# A nanobody against a helix of the ribonuclease P protein

An aspartate sat midway along the target's binding site, its carboxylate projecting from a helix among threonines, a glutamate and a tryptophan. The target was the protein component of ribonuclease P from Actinomycetota, and the binder was a nanobody. All structures and outcomes here were computed predictions, judged at the interface, and none was measured.

Target sequence: MIGRLGTRGDFDALRRHGQRARSGPLQLQFLASVSTPRSTRVGYAIGRSVGNAVIRNRTRRRLRSIMTDLSSSESLLPCGDYLIRVQPAASQATFTELKDWTQTMLSDLKARS

Starting nanobody: QVQLVESGGGLVQPGGSLRLSCVASGFTFTKYSDNWFRQAPGKEREFVAGVGAYGGNTYYADSVKGRFTVSRDDAKNTVYLQMNSLKPEDTGVYYCKRLDVRTGAALWGQGTQVTVSS

Co-folded model of the target and the binder:
Amino acid sequence: MIGRLGTRGDFDALRRHGQRARSGPLQLQFLASVSTPRSTRVGYAIGRSVGNAVIRNRTRRRLRSIMTDLSSSESLLPCGDYLIRVQPAASQATFTELKDWTQTMLSDLKARS
Amino acid sequence: QVQLVESGGGLVQPGGSLRLSCVASGFTFTKYSDNWFRQAPGKEREFVAGVGAYGGNTYYADSVKGRFTVSRDDAKNTVYLQMNSLKPEDTGVYYCKRLDVRTGAALWGQGTQVTVSS
């Protein structure tokens, strides 16, 4: 079950200690879960440069759907905190492309572990 | 030289079927995303169907779900679009797009015309 990043401390920990990856218009920060029980939480940083509220909410919903799909397998989505930052081009991408970029970032993170 | 070439378009009556092919040549990509788009005269290009780089997952626009099937044969470096129960609103030029998921480089084919008319 995927939760939401909720506190300023969670974002600060990701910024300071998280691993980073980039693919296409997406950037990802990840910090492995140290909590018991282990959990997965996701935040979405979608600035005003991406578009108006309708466009940003659509982009967030598509990325949330992608993360939910990937969470069905711990090998695809390891437990921990994730922050996905979005550049403007993501609003014009297909769902196929968004999911592929997300998986590419996850693959790159695993290669470093 | 890297290219995508679409084929299989034509004139068909409503309710008919067509199978489009997109043959990729000259690519050195190791992971790639393939998408079909279409464009009717005077309209913007719209997404139709896609095949992902990971696990071969497929995705469809709501307007074509249940009628169109996208697939990819990696050995032949070819992407297919099976179009069934065709409607006049499916008329347009169909393009394939391949994106290298690592570099972000993308290429478009030149398109193939599909006309659905009674």

Numbering runs sequentially along each chain, without an antibody scheme. The aspartate was target D100, and the site stretched from target T94, in a loop, along the helix to T104. Each round made an edit to the nanobody and compared it with the parent, the best design up to then.

## The rim and the aspartate

Round 1 made A106->Q in CDR3, where the alanine had no lasting contact with the target. Predicted affinity increased, and the edit was kept. The glutamine made no lasting contact either, so the interface offered no direct explanation.

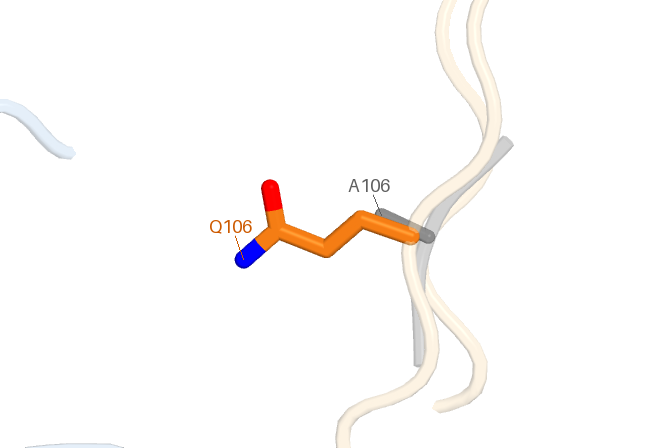
A106->Q, with no target residue close enough to draw; close-ups show the old side chain in gray, the new in orange and target residues in blue. The close-ups each come from a single predicted structure, whose polar contacts are dashed; some don't hold up in repeat predictions, and the text doesn't count them.

Round 2 tried S33->T in CDR1, whose serine hydrogen-bonded to target D100. The modelled interaction got weaker, and serine stayed. Threonine kept the bond and also pressed against target T96, E97 and D100, so its extra methyl may have crowded a close fit.

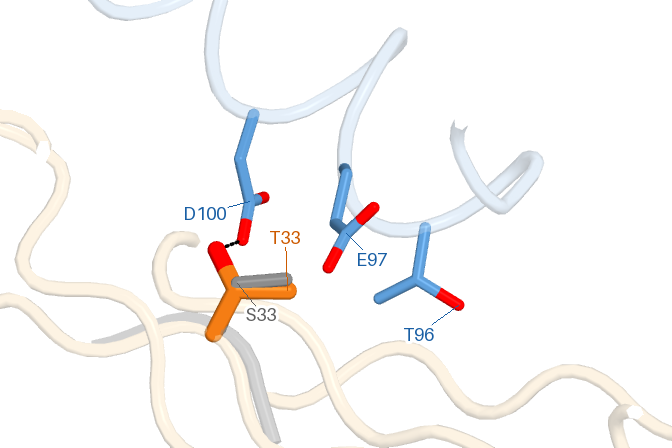
S33->T with target T96, E97 and D100.

In round 3, Y54->S replaced a CDR2 tyrosine that lay against target D100, Q103 and T104 and hydrogen-bonded to T104. The variant was far less likely to bind, by the model, and was dropped. It had no reliable placement on the target. Serine retained a hydroxyl but presumably lacked the ring's reach and surface.

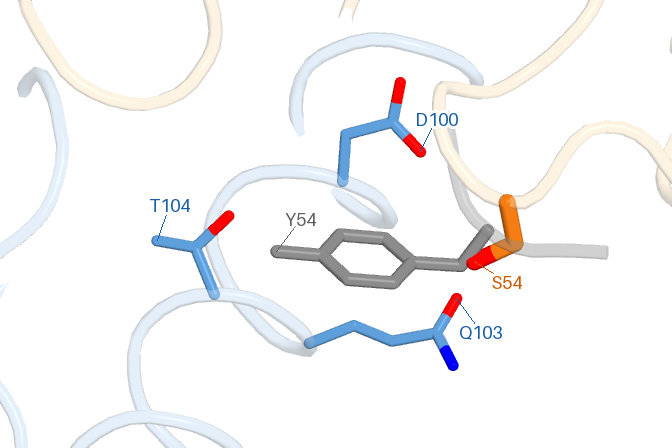
Y54->S, overlaid on the parent's pose, with target D100, Q103 and T104.

## The start of the helix

Round 4 tested G50->T in CDR2, where the glycine only grazed target T96. Predicted affinity decreased sharply, and the edit was discarded. No convincing complex emerged, suggesting that there was little room for a branched side chain.

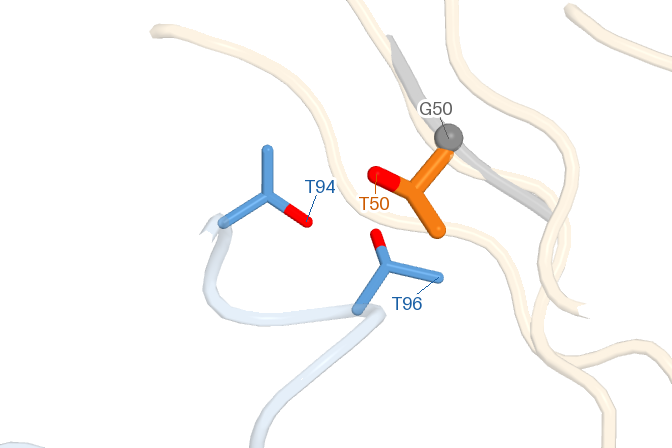
G50->T, overlaid on the parent's pose, with target T94 and T96.

Round 5 changed the same glycine beside target T96, with G50->R. This was expected to reduce affinity greatly, so glycine remained. The model could not settle on a pose. Although arginine can pair with acids such as target E97, its bulk probably mattered more here.

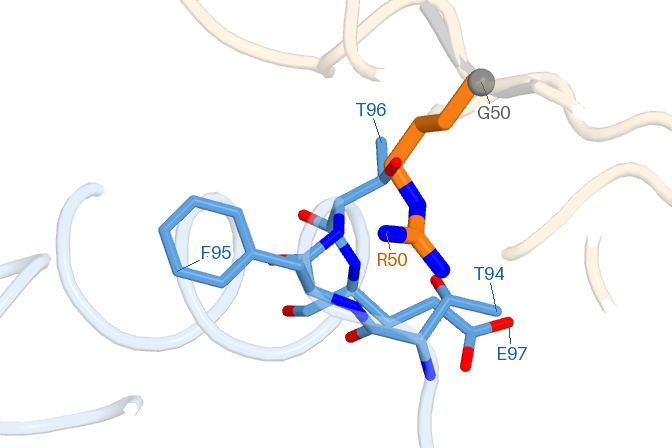
G50->R, overlaid on the parent's pose, with target T94, F95, T96 and E97.

Round 6 made N35->T in CDR1. The asparagine rested on target T94 and T96 and hydrogen-bonded to both. The modelled interaction became much weaker, and the parent stood. The variant's pose was uncertain; threonine, shorter and without an amide, likely could not bridge those target residues.

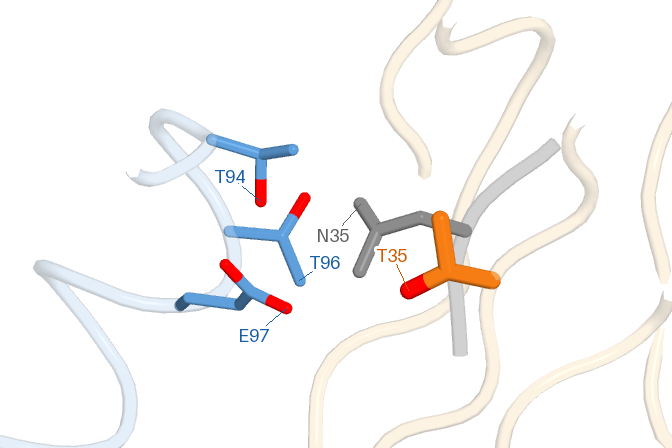
N35->T with target T94, T96 and E97.

## Beside the middle of the helix

In round 7, Y32->N replaced a CDR1 tyrosine that just brushed target D100. The design was more likely to bind, by the model, and became the parent, carrying Q106 with it. The asparagine had no persistent target contact, leaving the gain unexplained, though an effect on loop shape was possible.

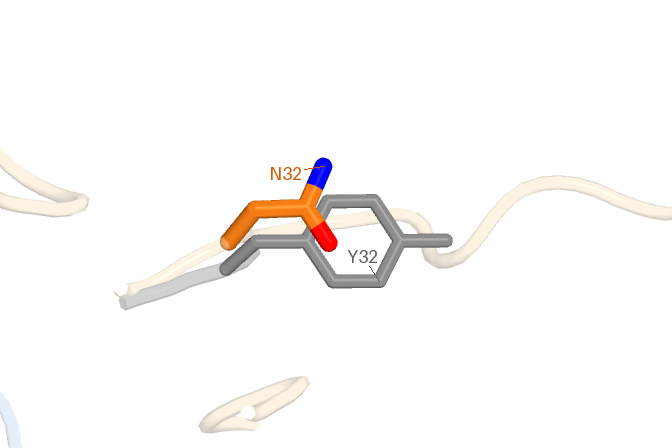
Y32->N, with no target residue near enough to draw.

Round 8 brought G50->E to the glycine that skimmed target T96. Predicted affinity fell steeply, and the edit was set aside. No trustworthy pose was found. Nearby target acids could have repelled glutamate, but neutral and positive replacements had fared similarly, pointing to size.

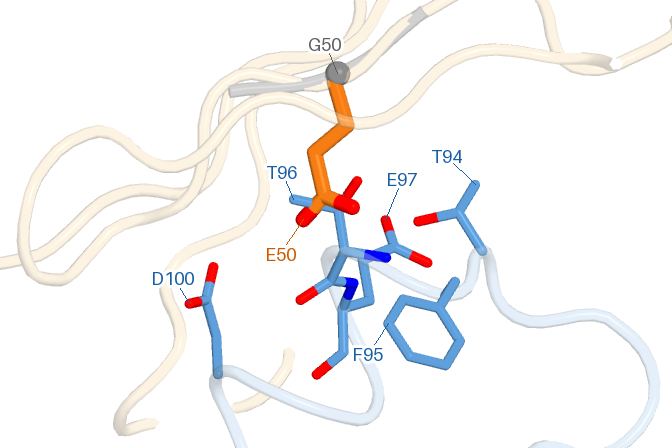
G50->E, overlaid on the parent's pose, with target T94, F95, T96, E97 and D100.

Round 9 tried V101->I in CDR3, where valine leaned on target D100. Predicted affinity was essentially unchanged, and valine was retained. Isoleucine touched target T104 as well as D100, but the added contact apparently brought no net benefit.

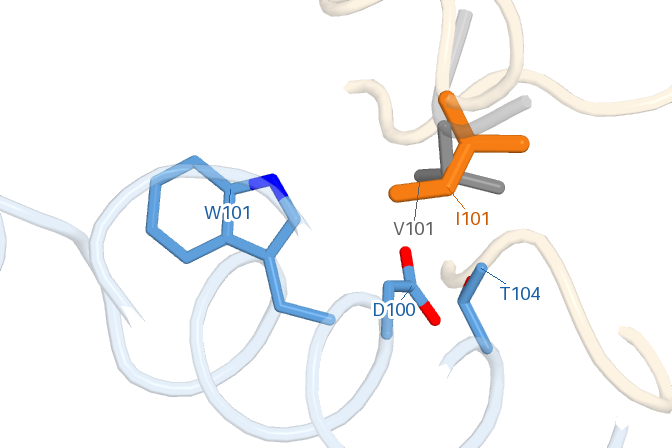
V101->I with target D100, W101 and T104.

Round 10 introduced S33->Q, at a serine that by now both hydrogen-bonded to target D100 and sat against it. The variant was much less likely to bind, by the model, and went no further. It could not be placed with confidence. Glutamine can donate hydrogen bonds too, but was probably too long for the gap.

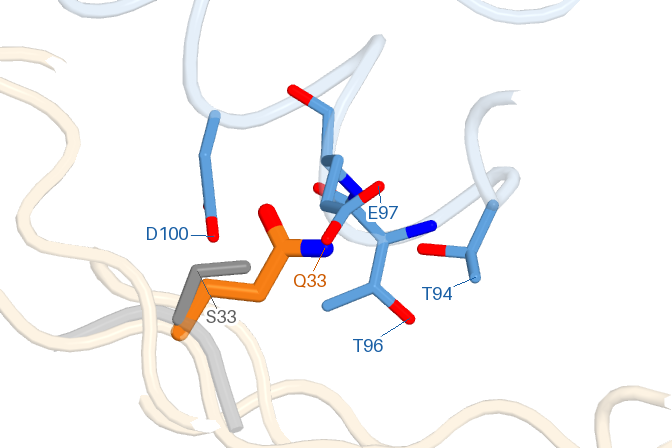
S33->Q, overlaid on the parent's pose, with target T94, T96, E97 and D100.

Round 11 made V101->L, again replacing the valine against target D100. This was expected to enhance affinity, and leucine joined N32 and Q106 in the parent. It still rested on D100, while nanobody A53 stopped packing there. The contacts did not account for the gain; perhaps leucine, which branches farther from the backbone than valine or isoleucine, suited the loop better.

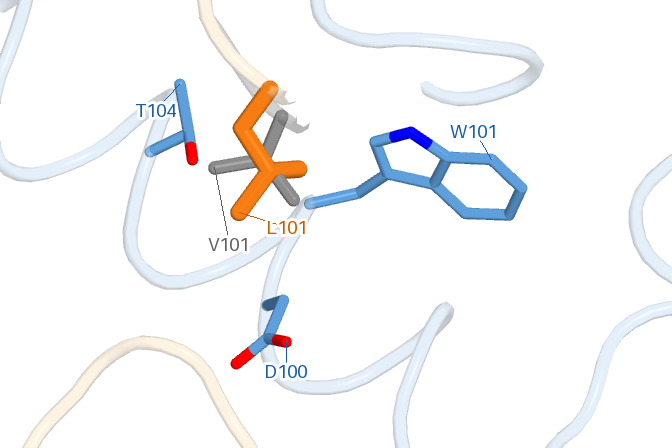
V101->L with target D100, W101 and T104.

## The CDRs along the helix face

In round 12, A53->G removed the methyl from a CDR2 residue whose backbone hydrogen-bonded to target D100. The modelled interaction weakened substantially, and alanine stayed. The backbone bond survived, but nanobody L99 lost its contact with target E97. Glycine may have loosened the loop and shifted how the nanobody sat.

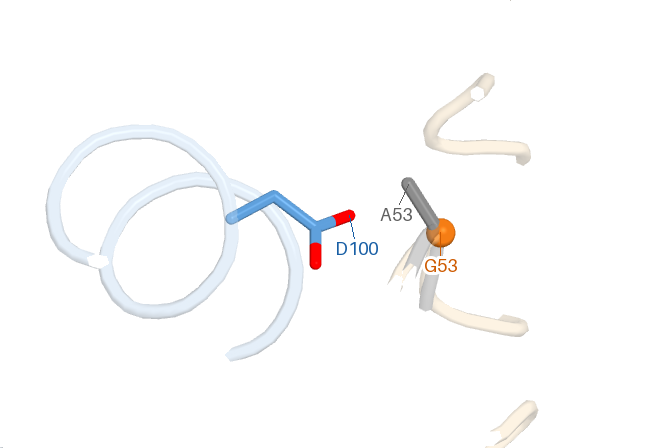
A53->G with target D100.

Round 13 tested G50->N at the glycine lightly touching target T96. Predicted affinity decreased markedly, and the edit was rejected. There was no dependable pose. Every replacement, neutral or charged, had now given this result, suggesting a need for the space or backbone freedom that glycine provided.

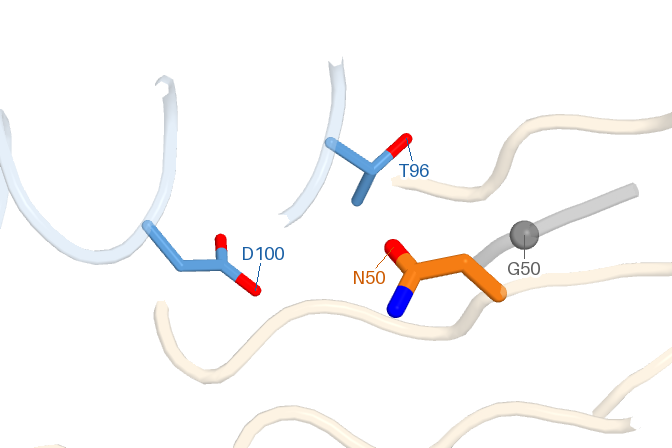
G50->N with target T96 and D100.

Round 14 made S33->G, removing the side chain that touched and hydrogen-bonded to target D100. A large reduction in affinity was expected, so serine was kept. Glycine scarcely reached D100, the bond disappeared, and nanobody N35 no longer packed against target T96. Together with threonine and glutamine, this suggested that the position needed a hydrogen-bond donor with minimal bulk.

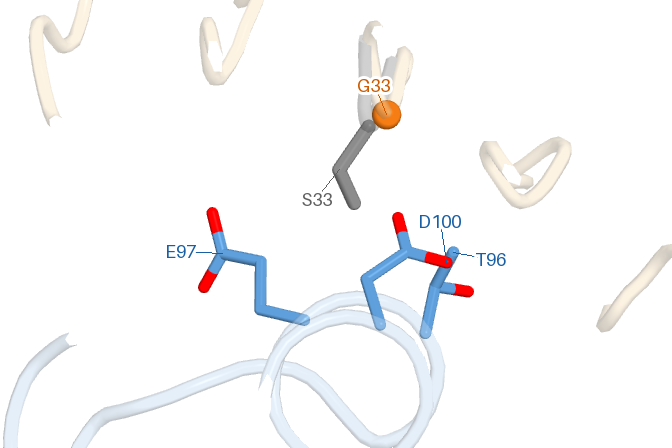
S33->G with target T96, E97 and D100.

Round 15 tried L99->F in CDR3, where leucine nestled against target E97 and W101. By the model, binding became far less likely, and the parent was unchanged. The variant found no reliable pose. Phenylalanine can stack with tryptophan, but its rigid ring probably did not fit the space leucine had filled.

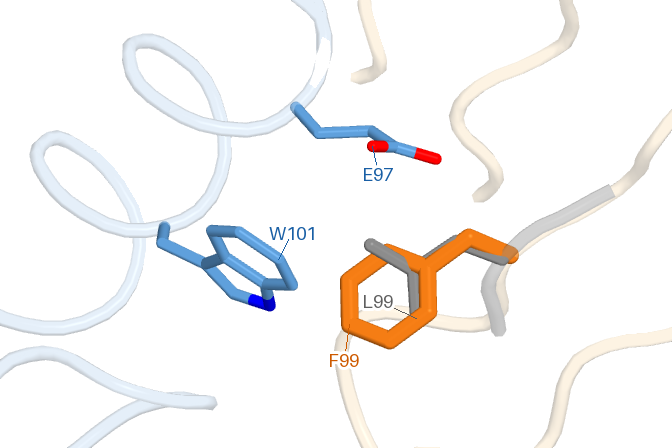
L99->F, overlaid on the parent's pose, with target E97 and W101.

In round 16, A53->E altered the alanine whose backbone bonded to target D100. The modelled interaction got far weaker, and the edit was not taken up. No credible complex formed, plausibly because a longer, negative side chain had arrived beside the target's carboxylate. Alanine had thus outperformed both a smaller and a larger residue.

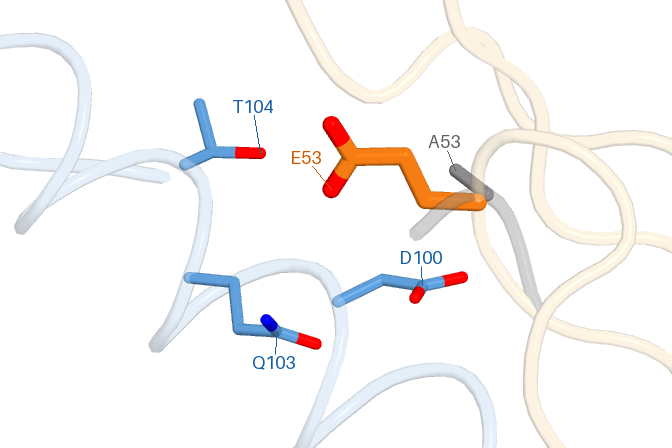
A53->E, overlaid on the parent's pose, with target D100, Q103 and T104.

## The whole interface

The best design came from round 11 and carried Y32->N + V101->L + A106->Q. Its predicted affinity was far higher than the starting nanobody's, and its interface was modelled with confidence. Of the changed residues, only L101 steadily touched the target.

Final nanobody: QVQLVESGGGLVQPGGSLRLSCVASGFTFTKNSDNWFRQAPGKEREFVAGVGAYGGNTYYADSVKGRFTVSRDDAKNTVYLQMNSLKPEDTGVYYCKRLDLRTGAQLWGQGTQVTVSS

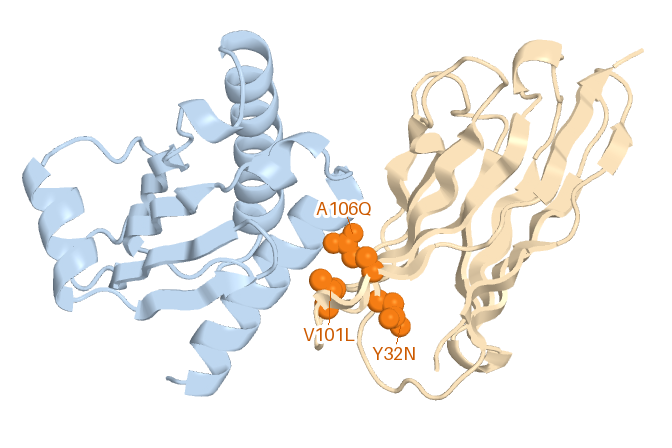
The final complex, with the target in pale blue, the nanobody in pale orange and the changed side chains as orange spheres.

## What this target wants

The predictions favored a close fit around target D100, with hydrogen bonds from a small serine at nanobody position 33 and the backbone of an alanine at 53. They favored tyrosine at 54 to span target D100, Q103 and T104, asparagine at 35 to bridge target T94 and T96, and glycine at 50. In CDR3 they preferred leucine at both 99, against target E97 and W101, and 101, against target D100.

Nanobody F37 and F47 covered target T94, nanobody Y59 lay on target F95, T96 and K99, and nanobody K97 formed a salt bridge with target E97, though none of these was tested. At the rim, the model preferred polar N32 and Q106 on the nanobody, for reasons the contacts did not reveal.

The predictions argued against any side chain at nanobody position 50, added bulk at 33 or 99, an acid at 53, and trimming the side chains at 33, 35, 53 or 54.